Nanobody variants against a Paramuricea clavata protein

The target is the paraneoplastic antigen Ma-like C-terminal domain-containing protein from Paramuricea clavata.

Target sequence: MATSLPEFASFDAENRENIEIRWQRWFMRFENLLIALDIKDKKRKRALLLYYIGESTLNIFETLPETGTEDDYDEACQALNEHFKPRKNTSFEIFKFRKTNQLVDETLDQYHVRLAQKAKYCEFSNLDTEIKAQIELGTNSNGDIDATVRLCSVGDY

Starting nanobody (both chains numbered sequentially): EVKLVESGGGLVQPGGSLRLSCAASGGNFRYSVMGWYRQTPGKQRDLVADILFDFYTNYGDSVKGRFTISRDNTKNTVYLQMNSLKPEDTAVYYCARKPIGDTGRSPEAYKYWGQGTQVTVSS

Co-folded model of the target and the binder:
């Protein structure tokens, strides 16, 4: 009777469409596989996770913080779950970010903080660049552009 | 580029032992399934053994209990210890490697192959 590991489709991390839902389904199927194989040891579970997720997801995993060590299955799962837990509608979050303008009584420092909070859900590749660009576009008037440029030049924004 | 280089083949008497080595280069060796296949003239390649990490091993029925596959991830090397050799073990032995994430169980899943090393068991 062969004890070879079963075939199991890897996760396609390069396809961004519905990635949170697709990851949840893949992970549920993977954990059901572990139950069917009667694998309870954390070291073995981590090894199988990293084997079955496929190369694209493994490359992502190698960049993640706090993934734990050889015995840390729960830490590895948590890191991947957090990575693939983007907002369902990233486009809507980006839309909200782009529509965010400085309020009448808001300082540039307060505006920057508010933009940073909204940007958490936008998945920008370069957060500082996007925030600086939005500050230039969203200030109260053209007359404030020089003040905005001076603040960006002084701060790391 | 993935390259696989076998060594350790040769002529041995029945009942003897050999240890094959396969040096691997390129790619993520630690996460790859590594295997040994053998082929006699006119026949298809047969699985001898494969290994994932240091604890998921699989053996062909004719070699179970006689052959042991192992790996050393620090040297990027996979080994086949062959004991109690029989004339029927005479073949060209190939090292093979799957792409990461390929969970197929057939020889076609192994994309990378070495050049082979001859093992001859005769008195």
């Amino acid at each position: 009777m062969a004890t070879s590991l079963p075939e199991f489709a890897s996760f396609d991390a390069e396809n961004r469409e519905n990635i949170e839902i697709r990851w949840q389904r893949w992970f549920m199927r993977f954990e059901n596989l572990l139950i069917a194989l009667d694998i309870k040891d954390k070291k073995r579970k981590r090894a199988l996770l990293l084997y079955y997720i496929g190369e694209s997801t493994l490359n992502i995993f190698e960049t993640l913080p706090e993934t734990g060590t050889e015995d840390d299955y729960d830490e590895a799962c948590q890191a991947l779950n957090e990575h693939f837990k983007p907002r369902k509608n990233t486009s809507f979050e980006i839309f909200k970010f782009r529509k965010t303008n400085q309020l009448v009584d808001e300082t540039l420092d307060q505006y920057h903080v508010r933009l940073a909070q909204k940007a958490k859900y936008c998945e920008f590749s370069n957060l500082d660049t996007e925030i600086k660009a939005q500050i230039e576009l969203g200030t109260n008037s053209n007359g404030d552009i020089d003040a905005t440029v001076r603040l960006c030049s002084v701060g790391d924004y | 580029e993935v390259k696989l280089v076998e060594s350790g083949g040769g002529l041995v008497q029945p009942g003897g032992s050999l240890r094959l080595s396969c040096a691997a280069s390129g790619g993520n060796f630690r996460y790859s399934v590594m295997g040994w296949y053998r082929q006699t003239p006119g026949k298809q390649r047969d699985l001898v053994a494969d290994i994932l990490f240091d604890f998921y091993t699989n053996y062909g029925d004719s070699v179970k209990g006689r052959f042991t596959i192992s790996r050393d991830n620090t040297k990027n090397t996979v080994y086949l210890q062959m004991n109690s050799l029989k004339p029927e073990d005479t073949a060209v032995y190939y090292c093979a490697r799957k792409p990461i994430g390929d969970t197929g169980r057939s020889p076609e899943a192994y994309k990378y192959w070495g050049q082979g090393t001859q093992v001859t068991v005769s008195s």

All structures and binding effects here come from computation, not from measurement.

1. Y31→I, in CDR1, is predicted to improve binding. Tyrosine and isoleucine both rest against the target's helical residues L50 and L58, so the smaller aliphatic side chain may simply fit these leucines better. Elsewhere, binder L47 gains contact with target M1 and A2, and binder D50 hydrogen bonds to the backbone of target T3, while some packing on target L5 and Y51 is lost. This variant becomes the reference, the design on which further replacements are made.

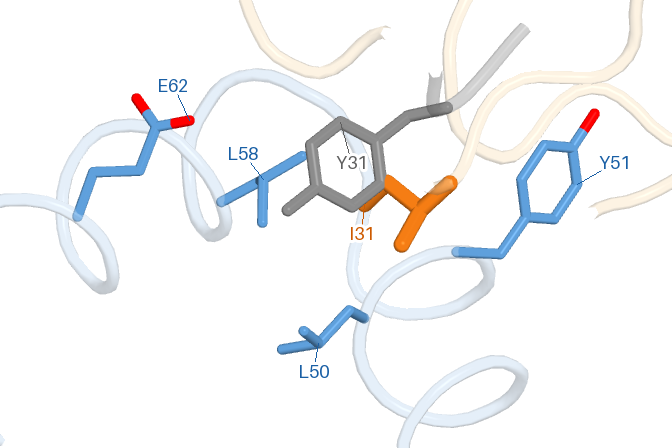
Y31→I, with the old side chain in gray, the new one in orange, and target L50, Y51, L58 and E62 in blue. In every panel, a dashed line is a polar contact in that particular model; a bond that most other predictions lack is treated as absent in the text.

2. With N28→V in CDR1, predicted affinity falls. Valine touches target L58 just as asparagine does, and the shifts around binder L52 and Y56 offer no clear explanation. One possibility is that this spot prefers a polar amide to a branched hydrocarbon. The reference keeps N28.

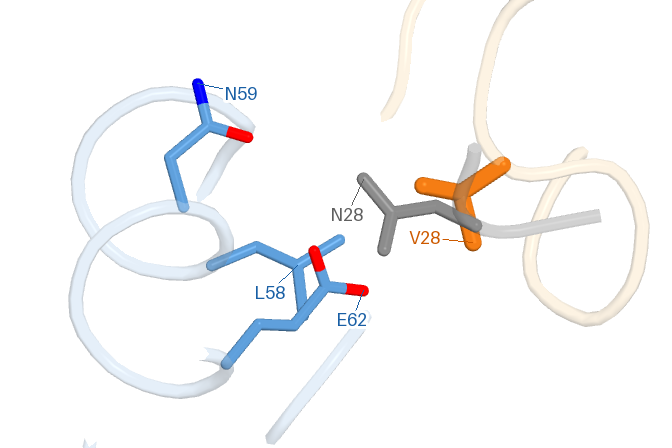
N28→V beside target L58, N59 and E62.

3. L52→F, in CDR2, is predicted to strengthen binding greatly. Leucine reaches target T3 and L5, whereas phenylalanine lies against L5, A47, L48 and Y51. The pose shifts: binder F53 now meets target K43 and R44, and binder D54 forms a salt bridge with R44, while the contacts that binder L47 and D50 make with the target's N-terminus disappear. The larger ring probably fills the hydrophobic patch better and settles CDR2 against the helix. F52 joins I31 in the reference.

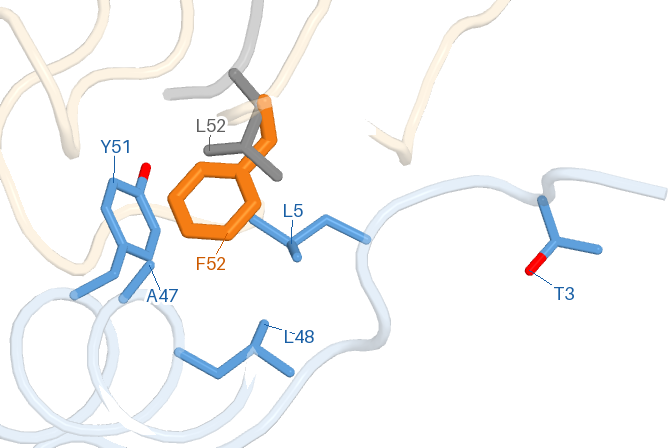
L52→F among target T3, L5, A47, L48 and Y51.

4. The predicted effect of G101→M, in CDR3, is strongly negative. Glycine makes a backbone-to-backbone hydrogen bond with target Y51. The methionine variant cannot be placed reliably on the target, so its contacts are unknown. A reasonable inference is that this close approach leaves no room for a long side chain, or needs a backbone conformation that glycine adopts more easily. G101 stays.

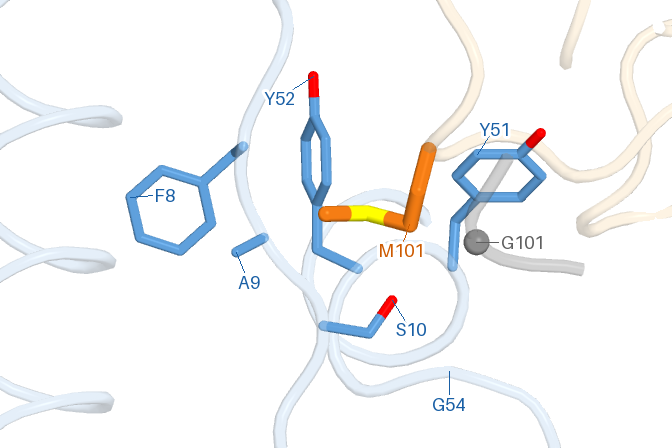
G101→M, with the variant superimposed on the reference pose, near target F8, A9, S10, Y51, Y52 and G54.

5. R105→T, also in CDR3, leaves predicted affinity about where it is. Arginine only grazes target S4, and threonine has no consistent partner. Removing the long, charged side chain seems to cost little because it contributes little to begin with. The reference is unchanged.

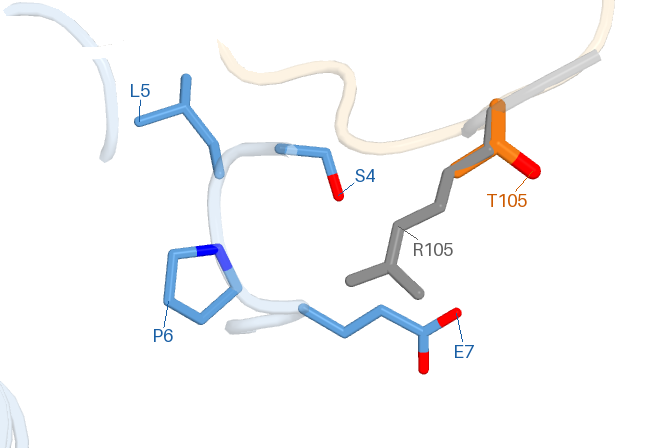
R105→T near target S4, L5, P6 and E7.

6. The CDR2 variant F55→N is expected to be a much weaker binder. Phenylalanine lies against target I39, R44 and L48, and the small, polar asparagine holds on to none of them. Binder F53 picks up target L48 and Y51, but binder I31 and F52 both lose target A47, and binder R30 stops packing against target E70. The ring therefore looks like an anchor that also positions its neighbours. F55 is retained.

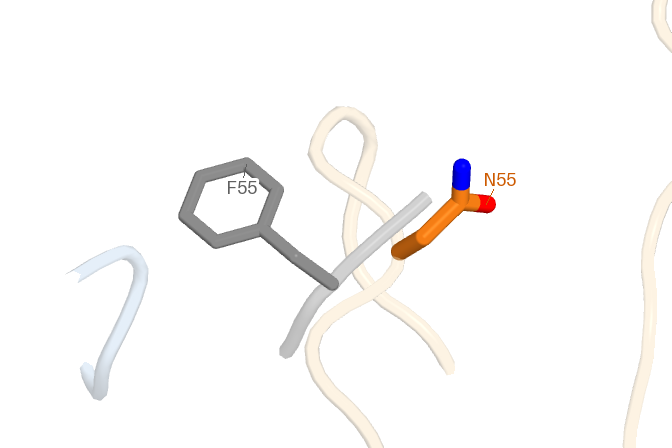
F55→N, with the old binder superimposed on the new pose and no target residue close enough to draw.

7. For V33→Y in CDR1, the predicted effect is neutral. Valine contacts target Y51; tyrosine keeps that contact, adds target L5 and hydrogen bonds to target S4. The contacts do not explain why these additions bring no benefit, a reminder that a busier interface need not be a better one. The reference keeps valine.

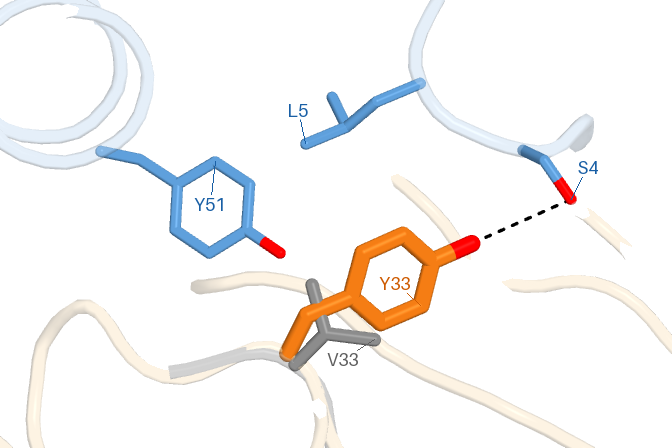
V33→Y alongside target S4, L5 and Y51.

8. Predicted affinity rises with T57→F in CDR2. Threonine has no lasting contact with the target, and phenylalanine merely brushes target T3, which is too little to account for the gain. An indirect effect on the shape of CDR2 is possible, though nothing in the contacts demonstrates it. F57 is carried forward with I31 and F52.

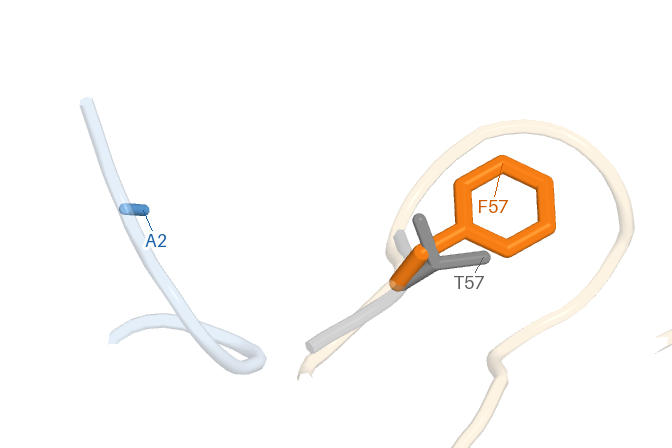
T57→F shown with target A2.

9. D54→W, in CDR2, is predicted to impair binding severely. Aspartate forms a salt bridge with target R44, which tryptophan trades for packing against K43, R44 and A47. Binder F52 also loses target A47 and L48, while binder F53 gains target L5, L48 and Y51. The likely cost is twofold: a charge pair is gone, and the bulky indole disturbs the seating of the neighbouring rings. D54 remains.

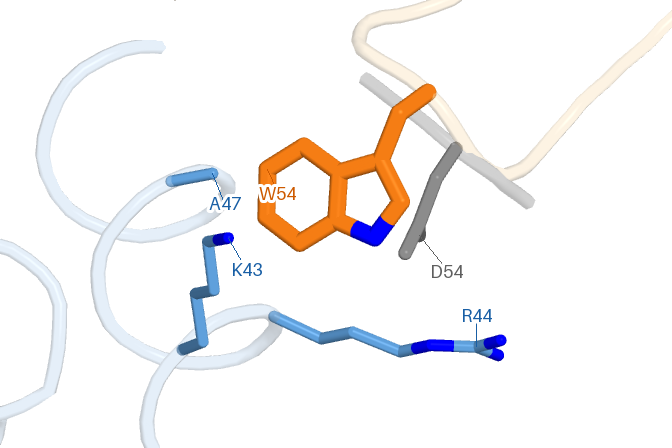
D54→W next to target K43, R44 and A47.

10. T103→R, in CDR3, is predicted to weaken binding. Threonine fits against target P6, E7 and Y52, whereas arginine makes only glancing contact with E7, F8 and A9. The hydrogen bond from the backbone of binder P99 to target Y51 is lost too. No salt bridge appears despite the nearby glutamate, suggesting that compact fit matters more here than complementary charge. The reference keeps T103.

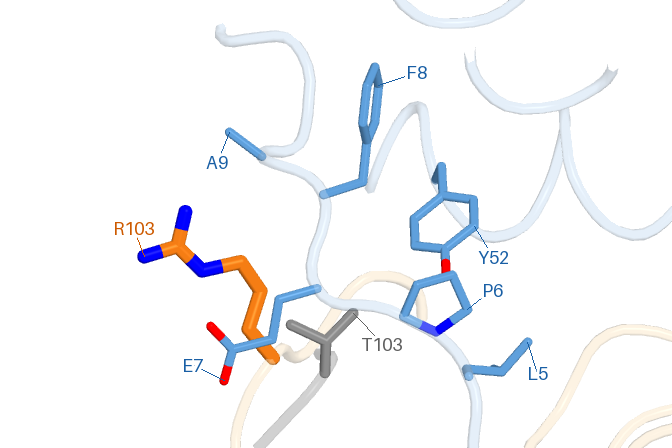
T103→R with target L5, P6, E7, F8, A9 and Y52.

11. D50→E, in CDR2, makes essentially no difference to predicted binding. In the current pose aspartate has no stable partner on the target, and lengthening it by one methylene group does not supply one. The replacement is not carried forward.

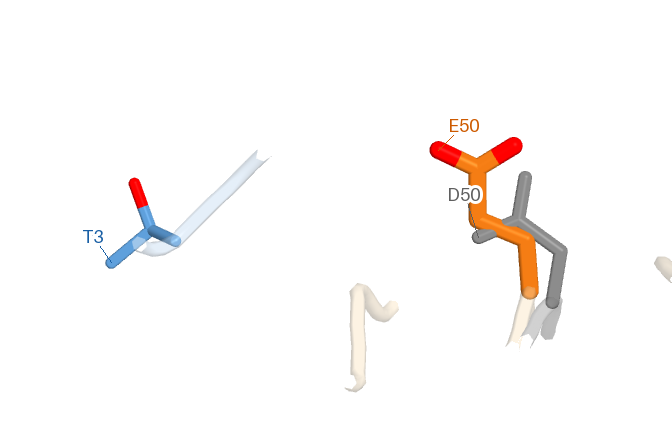
D50→E near target T3.

12. The I31→W variant, in CDR1, is expected to be a weaker binder. Isoleucine now contacts target A47, L50 and L58; tryptophan keeps the first two but loses L58. Binder N28 also gives up a hydrogen bond to target E62, and binder R30 its packing on target E70. Since tyrosine fares worse than isoleucine as well, large aromatics seem to seat CDR1 less comfortably on these helices. I31 stays.

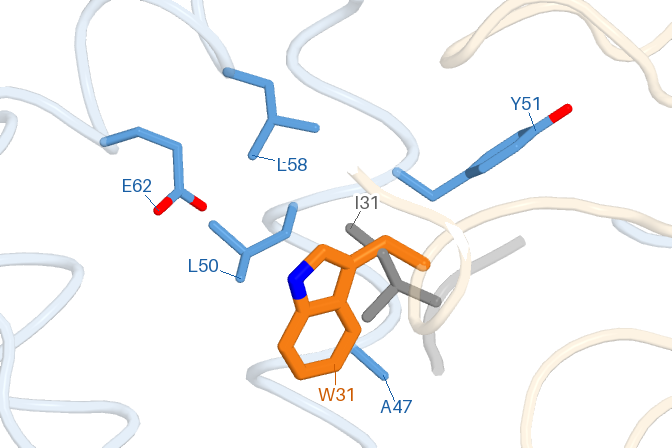
I31→W among target A47, L50, Y51, L58 and E62.

13. T103→M, in CDR3, has a negative predicted effect. Methionine retains threonine's contacts with target E7 and Y52 and exchanges P6 for Y51, leaving binder Y56 to pick up P6. As with arginine, the backbone of binder P99 loses its hydrogen bond to target Y51. That shared loss suggests that a long side chain here, charged or not, disturbs the loop. Threonine is kept.

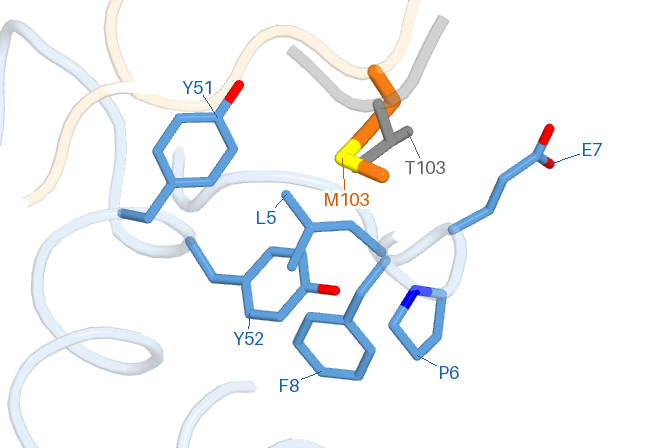
T103→M beside target L5, P6, E7, F8, Y51 and Y52.

14. With R105→V in CDR3, predicted affinity holds steady. Valine, like arginine, just skims target S4. Taken with the threonine variant, this points to a peripheral position that accepts charged, polar and hydrophobic side chains alike. The reference still carries R105.

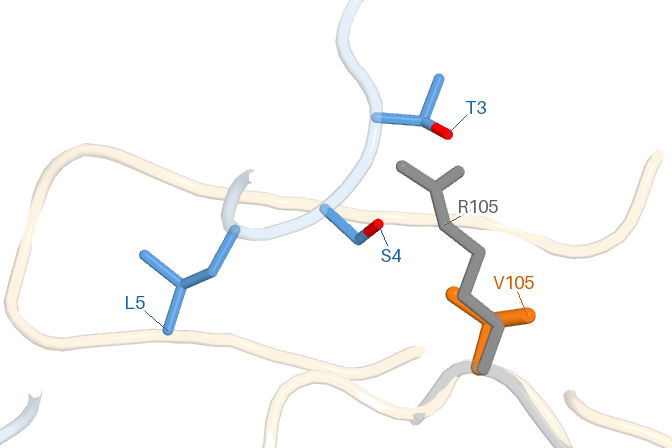
R105→V near target T3, S4 and L5.

15. Predicted affinity falls with I100→P in CDR3. Isoleucine spans target Y51, G54, E55 and L58, but proline reaches only Y51 and L58, and the hydrogen bond between the binder's P99 backbone and target Y51 again disappears. Proline covers less surface, and a second proline in a row may also restrict the loop unfavorably. I100 is retained.

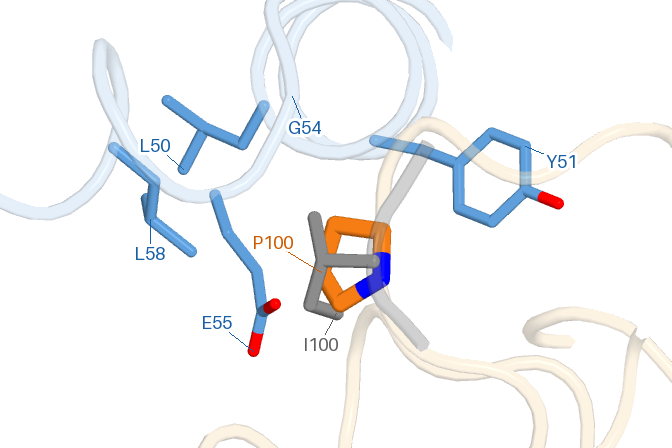
I100→P with target L50, Y51, G54, E55 and L58.

16. The CDR2 variant D50→N is expected to bind about as well as the reference. Neither the acid nor the amide engages the target consistently. Together with the glutamate variant, this suggests that neither the charge nor the exact length matters much here. D50 stays.

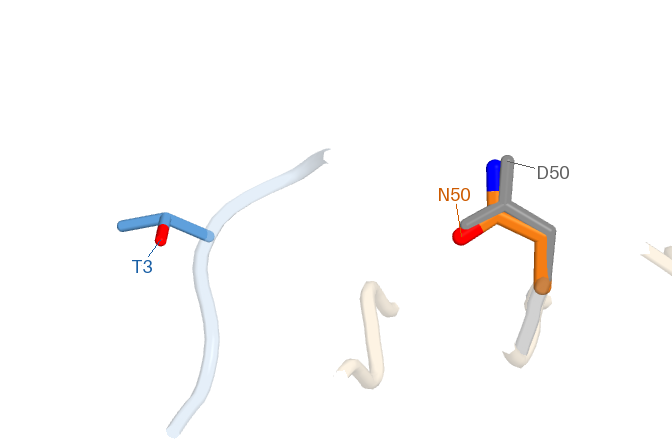
D50→N shown with target T3.

The best design overall is variant 8, which combines Y31→I, L52→F and T57→F. It is predicted to bind far more strongly than the starting nanobody, and its interface is modelled with confidence.

Final sequence: EVKLVESGGGLVQPGGSLRLSCAASGGNFRISVMGWYRQTPGKQRDLVADIFFDFYFNYGDSVKGRFTISRDNTKNTVYLQMNSLKPEDTAVYYCARKPIGDTGRSPEAYKYWGQGTQVTVSS

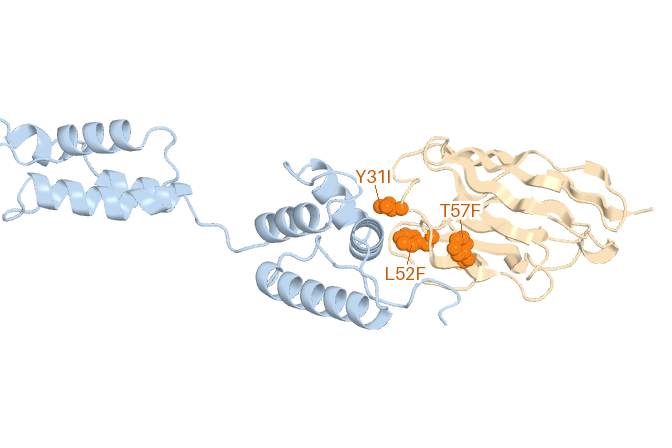
The whole final complex, with the target in pale blue, the binder in pale orange, and the side chains that differ from the start as orange spheres.

The predictions favor a binder that covers the target's hydrophobic surface with phenylalanines from CDR2. Binder F52 sits on target L5, A47, L48 and Y51, and binder F55 on target I39, R44 and L48; leucine at the first position or asparagine at the second is much poorer. Between them, binder F53 lies along target K43, R44 and A47, and the small, acidic D54 pairs with R44. Phenylalanine is also preferred to threonine at binder position 57, for reasons the contacts leave open.

In CDR1, the predictions favor a medium-sized aliphatic residue at position 31, facing target L50 and L58, and asparagine over valine at 28, within hydrogen-bonding reach of target E62. CDR3 holds target Y51 through backbone hydrogen bonds from P99, G101 and D102. Among the residues tried, it does best with isoleucine at 100, glycine at 101 and the compact threonine at 103.

The replacements to avoid, according to these models, are large aromatics at binder position 31, tryptophan in place of the acid at 54, proline at 100, and long side chains at 101 or 103. Binder positions 33, 50 and 105 tolerate the replacements tried but show no predicted gain from them.